Side-chain swaps in a minibinder against a Methanofollis response regulator

Target, a response regulator from Methanofollis: MPPYTDEQIRVLIVDDDPTLLNVIGLFLESTGEISTTLAHEGREALERMESEHFDVCISDFEMPEMDGIRLLEEFRYRGMDLPYILITGGRHGDVASRARTAGAGWIIKKVSEGDSFFQKLIDAVWAATGKGENGHTLSGGHREYPPGVHA

Starting minibinder: SWEDMSPKQKKQARKERKALIKFIKRLIKETIKKIRHIKENGPPEDLDTKDRVKFLKKVLAFLRMLLGQVEAQ

Predicted complex (target, then binder):
């Protein structure tokens, strides 16, 4: 039994690419402030959400059978209101609009100017949870999605 | 801290470090294979091909940096 509460941010990462899934997990955990759980597809993610608490979900859009927007819709249907960060590799103009309508707070492209994917990802996690990497507040951060009930 | 650890705890930490190094090296090999596959099977000079390779090269750079940090411990 722990005598006190763990203060690490709990992140669920969903991606059918096992290499990228592990890379993102390693990157986030290297901060020392984030604990990750990895899911390889939407059904596994839903099972994890039913048995564990998470502060943020990061999901790839391009997944077979249940893409990242359908997963988000399923989360919301089940009352799982946690912040949701969508990652996409595509140049689909309507993905951002669809994701925002479904309730995603952040959409991050794998390819962007300035080699910024990993920095944008960690910034989004800090913004979603109200923490800076070194404890700074997110004064000036903006969430497009209201805080979830589980938080 | 390391200095406060028992010999059994130190042995376990060394095992975990070796496993992490091996795991990172495997991810590097997988990433290189993905880059090669895309270059061999995608249209040359296509923007999607260039974008995917550029992204995977960033993944590779991160993995190499992380490996160096872990090996220096």
């Amino acid at each position: 039994m722990p005598p006190y509460t763990d203060e690490q941010i709990r992140v669920l990462i969903v991606d059918d690419d096992p290499t990228l899934l592990n890379v993102i997990g390693l990157f986030l955990e290297s901060t020392g402030e984030i604990s990750t759980t990895l899911a390889h597809e939407g059904r596994e993610a839903l099972e994890r959400m039913e048995s564990e608490h998470f502060d943020v979900c990061i999901s790839d859009f391009e997944m077979p059978e249940m893409d990242g927007i359908r997963l988000l819709e399923e989360f919301r249907y089940r009352g799982m209101d946690l912040p949701y960060i969508l990652i996409t590799g595509g140049r689909h103009g309507d993905v951002a609009s669809r994701a925002r309508t479904a309730g995603a707070g952040w959409i991050i492209k794998k390819v962007s100017e300035g080699d910024s994917f990993f920095q944008k990802l960690i910034d989004a996690v800090w913004a979603a949870t109200g923490k800076g990497e070194n404890g700074h507040t997110l004064s000036g951060g903006h969430r497009e999605y209201p805080p979830g009930v589980h938080a | 801290s390391w200095e406060d650890m028992s010999p059994k705890q130190k042995k376990q930490a060394r095992k975990e470090r070796k496993a992490l190094i091996k795991f990172i090296k495997r991810l590097i090999k997988e990433t290189i294979k993905k880059i090669r596959h895309i270059k061999e099977n995608g249209p040359p000079e296509d923007l999607d091909t260039k974008d995917r390779v550029k992204f995977l090269k960033k993944v590779l750079a991160f993995l190499r940096m992380l490996l160096g940090q872990v090996e220096a411990q």

All structures and binding effects described here were computed, and none was measured.

1. Lys34→Ala with Phe55→Gln came out behind the starting design in the prediction. On the binder's first helix, Lys34 had formed a salt bridge with target Asp17 and touched target Thr19. On the second helix, Phe55 had rested against target Leu20, Lys110 and Phe117. The variant could not be placed reliably, and losing either the charge pair or the ring could explain the drop. The starting design remained the parent.

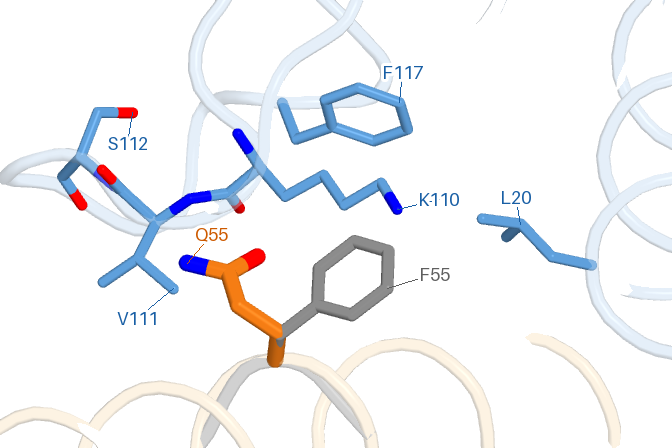
Phe55→Gln overlaid on the parent's pose, with the old side chain gray, the new one orange, and target residues including Leu20, Lys110 and Phe117 blue. Dashes in these pictures mark polar contacts in a single prediction; some don't hold up in repeat predictions, and the text doesn't count them.

2. Phe55→Trp alone was predicted to bind more weakly than the parent. No dependable pose emerged to show where the indole would go. Tryptophan is still aromatic, so the patch formed by target Leu20, Lys110 and Phe117 probably selects for size and shape too.

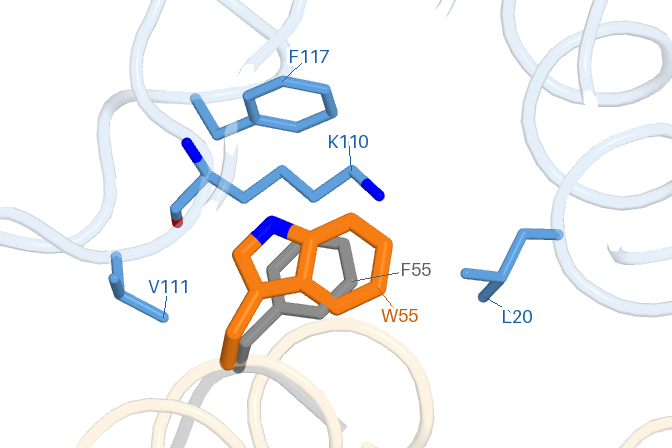
Phe55→Trp beside target Leu20, Lys110, Val111 and Phe117.

3. With Lys34→Leu, predicted affinity fell sharply. The binder's placement became uncertain, but leucine cannot form a salt bridge with target Asp17, which suggests that this charge pair helps anchor the first helix.

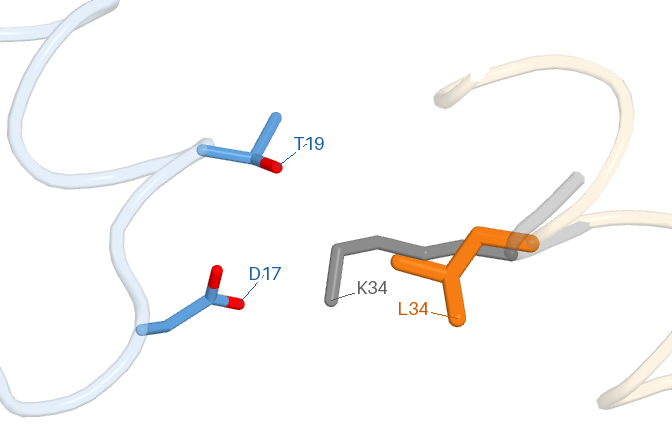
Lys34→Leu overlaid on the parent's pose, near target Asp17 and Thr19.

4. Leu20→Val, Glu30→Ile and Val59→Tyr together came out far behind in the prediction. In the parent, binder Leu20 only grazed target Leu26, Glu30 hydrogen-bonded to target Thr19, and Val59 sat against target Val23 and Phe118. Isoleucine cannot make that hydrogen bond, and tyrosine may be too bulky for valine's place. With no trustworthy pose, the causes could not be separated.

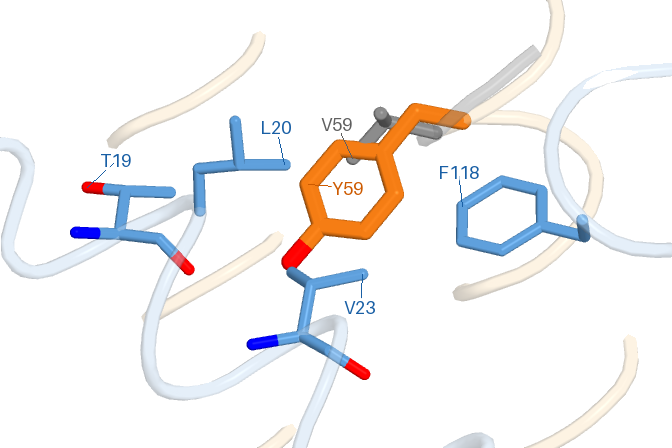
Val59→Tyr overlaid on the parent's pose, among target Thr19, Leu20, Val23 and Phe118.

5. Phe23→His with Phe62→Tyr was predicted to bind much more tightly and became the parent. On the first helix, His23 kept the contacts with target Asn22 and Leu26. On the second, Tyr62 still lay against target Val23 and Phe27 and now reached Phe118 as well. Binder Leu47 also picked up target Arg91. Fuller coverage of the target's aromatic patch may have helped, though neither swap was tested alone.

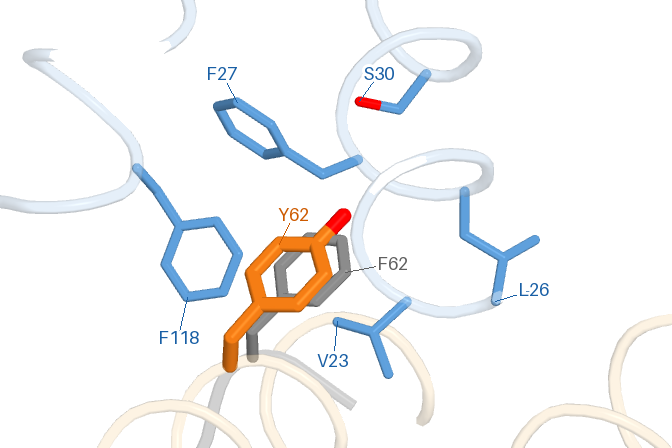
Phe62→Tyr beside target Val23, Leu26, Phe27, Ser30 and Phe118.

6. Predicted affinity rose with Lys58→Glu, and the swap was carried forward. The lysine, on the second helix, had leaned on target Asp115. Glutamate instead lay against target Ser116 and Phe118 and hydrogen-bonded to the backbone of target Phe117. A carboxylate can accept a hydrogen bond from a backbone NH, which lysine's side chain cannot, and this likely explains the gain.

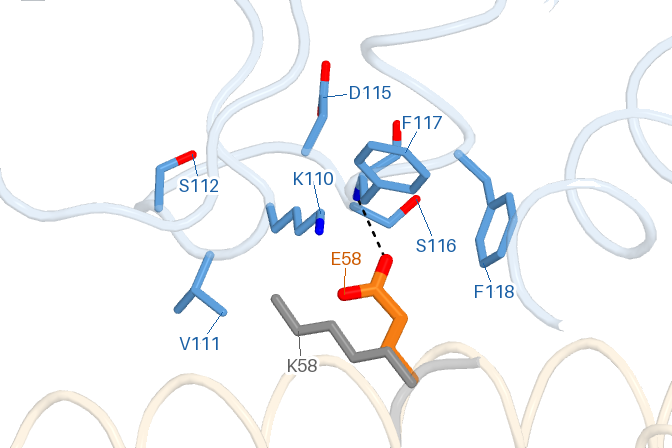
Lys58→Glu with target residues including Asp115, Ser116, Phe117 and Phe118.

7. The variant with Val59→Phe and Tyr62→Ser was predicted to bind far more weakly. Phe59 added target Leu20, Ile24 and Phe117 to valine's partners, while Ser62 lost target Val23. Neighbouring contacts were rearranged, with binder Leu27 leaving target Thr19 and Glu58 leaving target Phe118. Touching more residues need not mean a better fit: the new ring may have crowded the interface, while serine offered little hydrophobic surface.

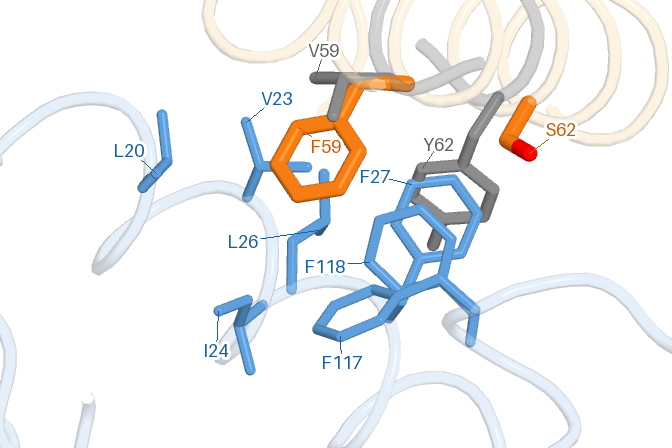
Val59→Phe and Tyr62→Ser with target residues including Leu20, Val23, Ile24, Phe27 and Phe118.

8. Leu27→Phe plus Glu30→Asn came out behind the parent in the prediction. Both first-helix positions kept their partners, with binder Phe27 against target Thr19 and Asn22, and Asn30 hydrogen-bonded to that same threonine. The pose shifted, however, taking binder Leu47 off target Arg91 and bringing binder Arg52 near target Lys110. Repulsion between those last two positive charges may have contributed.

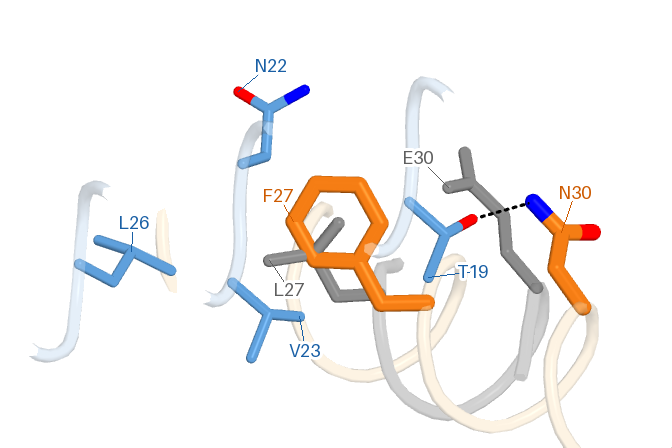
Leu27→Phe and Glu30→Asn beside target Thr19, Asn22, Val23 and Leu26.

9. Combining Glu30→Asp, Lys54→Arg and Phe55→Glu made predicted affinity fall steeply. The shorter Asp30 lost the hydrogen bond to target Thr19, while Arg54 met target Val111 as lysine had. Glu55 kept target Lys110 but gave up Leu20 and Phe117, hydrophobic partners poorly suited to a charge. Target Arg91 also lost its contact with binder Leu47 and its salt bridge with binder Asp51. Several of these losses probably added up.

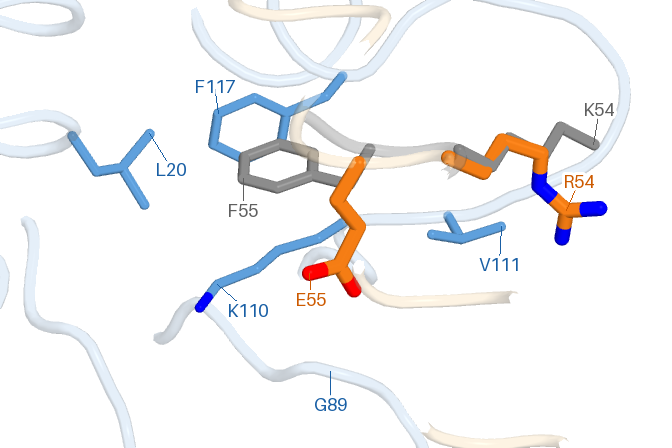
Phe55→Glu and Lys54→Arg with target Leu20, Gly89, Lys110, Val111 and Phe117.

10. Leu47→Glu, Tyr62→Phe and Gln73→Met left predicted affinity about unchanged, so the parent was kept. Glu47 added a salt bridge to target Arg91, Phe62 retained all of tyrosine's partners, and the binder's terminal residue made no lasting contact in either form. Unless the effects cancelled, neither the extra salt bridge nor the tyrosine hydroxyl mattered much, which cautions against crediting that hydroxyl for variant 5.

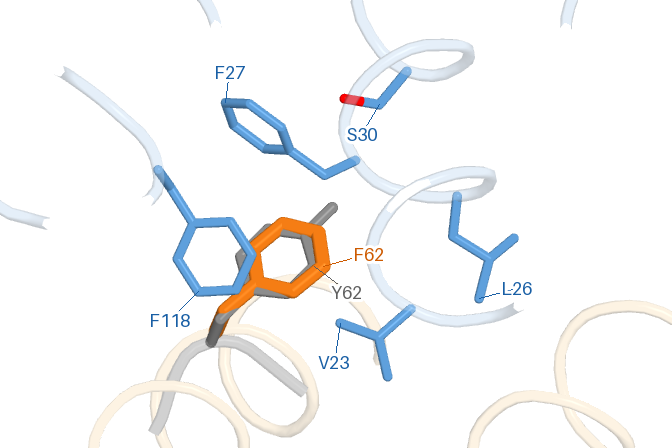
Tyr62→Phe beside target Val23, Leu26, Phe27, Ser30 and Phe118.

11. Tyr62→Met came out roughly level in the prediction and was not adopted. Methionine held target Phe27 and Phe118 but lost Val23. Binder Leu66 gained target Phe27, while binder Lys34 and Glu58 shed some packing. A flexible hydrophobic side chain could apparently stand in for the ring here.

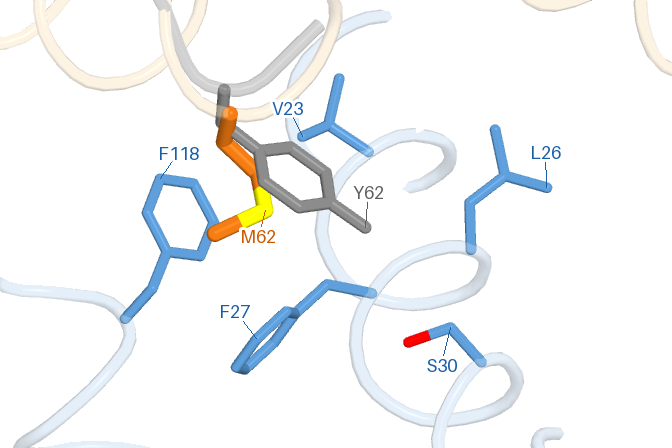
Tyr62→Met with target residues including Val23, Phe27 and Phe118.

12. With Leu47→Asp and Phe55→Ile, the binder was predicted to bind much more weakly. Asp47 still touched target Arg91. Ile55 kept target Lys110 and Phe117 but no longer reached target Leu20, and binder Glu58 slipped off target Phe118. Isoleucine is hydrophobic but shorter and branched, so it may fill this patch less well than a flat phenyl ring.

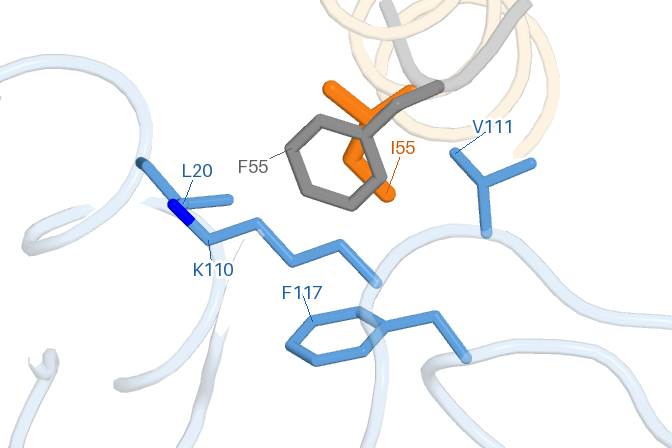
Phe55→Ile beside target Leu20, Lys110, Val111 and Phe117.

13. His23→Leu, Leu47→Asp and Tyr62→Trp were together predicted to bind about as tightly as the parent, which stayed in place. Binder Leu23 made no consistent contact, Asp47 stayed on target Arg91, and the larger Trp62 added target Leu26. Since Asp47 was tolerated here, Ile55 looks the likelier cause of the fall in variant 12.

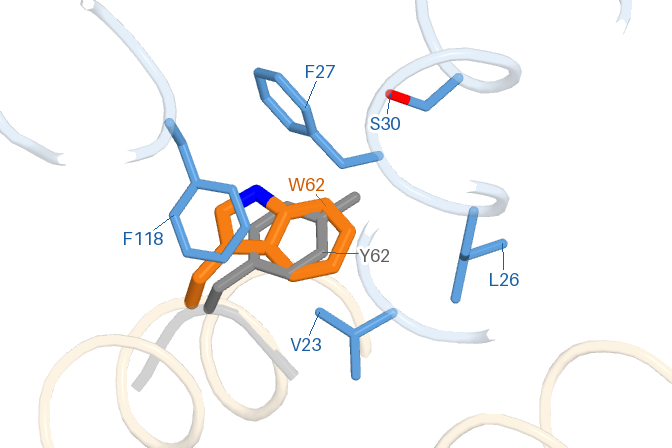
Tyr62→Trp among target Val23, Leu26, Phe27, Ser30 and Phe118.

14. His23→Phe, Gly42→Asn and Leu66→Arg came out ahead in the prediction, giving a new parent. The restored Phe23 touched target Asn22 but not Leu26, and binder position 42, in a loop, remained without steady contact. Arg66 only brushed target Leu26 and Ser30, where leucine had rested on Leu26. Meanwhile, binder Ile24 gained target Leu26, and binder Leu27 gained target Val23. The swapped residues' own contacts do not explain the gain, although the first helix may have settled more snugly.

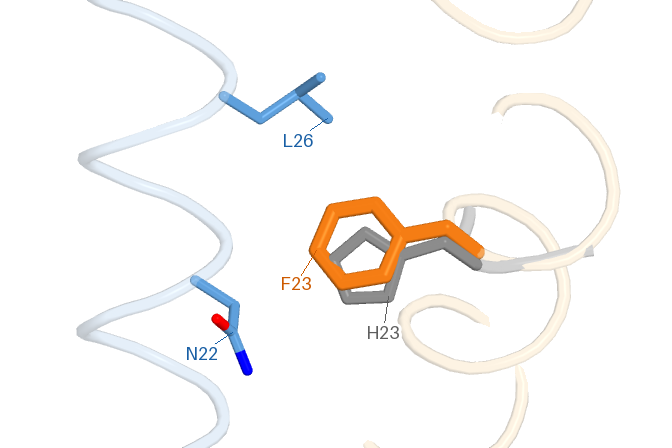
His23→Phe beside target Asn22 and Leu26.

15. Predicted affinity fell with Asp51→Trp and Tyr62→Ser. Trp51 lay against target Arg91 but could not replace aspartate's salt bridge. Ser62 still touched target Phe27 and Phe118 with a much smaller side chain, and binder Glu58 lost its packing against target Ser116, Phe117 and Phe118. New contacts with target Leu26 and Phe27 elsewhere apparently did not compensate, and either swap could be responsible.

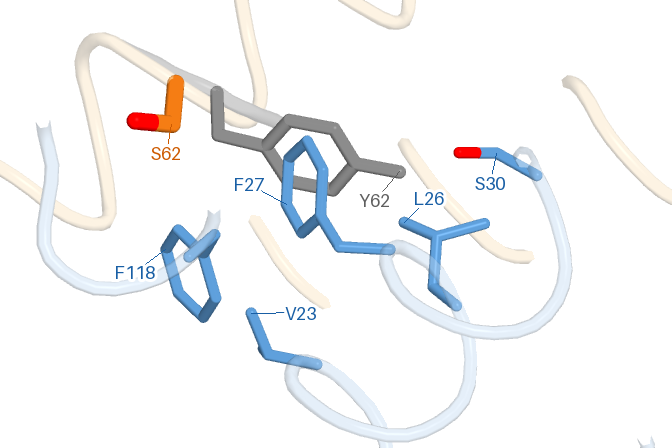
Tyr62→Ser with target residues including Val23, Phe27 and Phe118.

16. Lys34→Leu, Glu58→Tyr and Leu63→Tyr put the variant far behind in the prediction. The swaps removed the side chains that had paired with target Asp17, hydrogen-bonded to the backbone of target Phe117 and rested on target Val23. No reliable pose was found. Lys34→Leu had been very costly alone, so this result says little about either tyrosine.

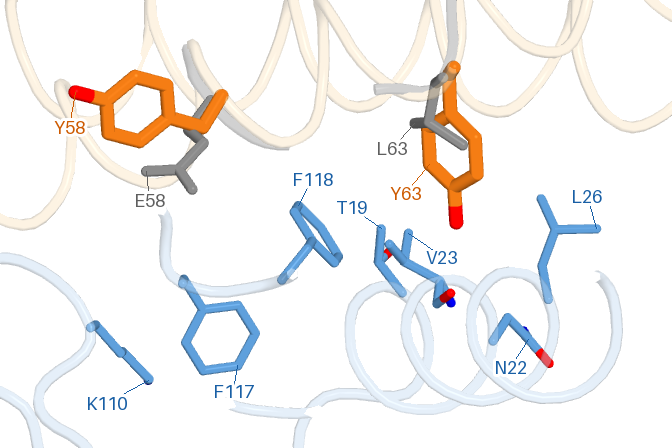
Glu58→Tyr and Leu63→Tyr overlaid on the parent's pose, with target residues including Val23, Phe117 and Phe118.

Variant 14 was the best overall and was predicted to bind far more tightly than the starting design. It carried Gly42→Asn, Lys58→Glu, Phe62→Tyr and Leu66→Arg, with binder position 23 back at phenylalanine.

Final minibinder: SWEDMSPKQKKQARKERKALIKFIKRLIKETIKKIRHIKENNPPEDLDTKDRVKFLKEVLAYLRMRLGQVEAQ

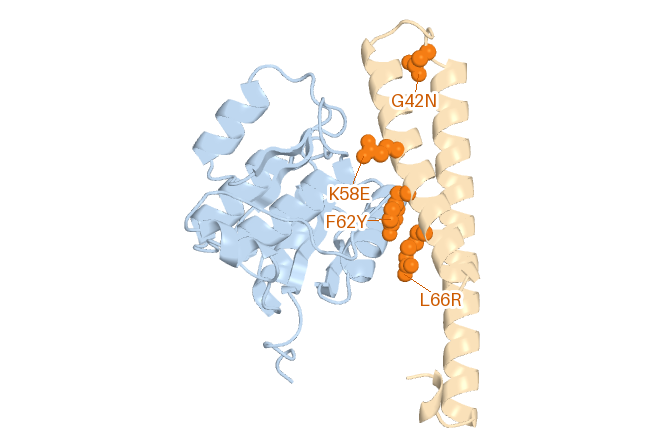
The whole final complex, with the target pale blue, the binder pale orange and the side chains that differ from the start as orange spheres.

Against this target, the predictions favored a closely fitted hydrophobic face on the binder's second helix. Phe55 covered target Leu20, Lys110 and Phe117, and every variant that replaced it fell behind. A small Val59 suited target Val23 and Phe118, with binder Leu63 also on Val23. Binder position 62, facing target Phe27 and Phe118, was more forgiving: variants with tyrosine, phenylalanine, tryptophan or methionine fared similarly.

Around that face, the predictions favored Lys34 opposite target Asp17 and Glu58 at the backbone of target Phe117. They also supported keeping Glu30 for target Thr19 and Asp51 for target Arg91, although those were only changed alongside other swaps. Binder positions 23 and 47 accepted several side chains. The clearest things to avoid were removing the charge at binder position 34 and altering the ring at 55. On the weaker evidence of combined swaps, the predictions also disfavored aromatics at 59 and serine at 62.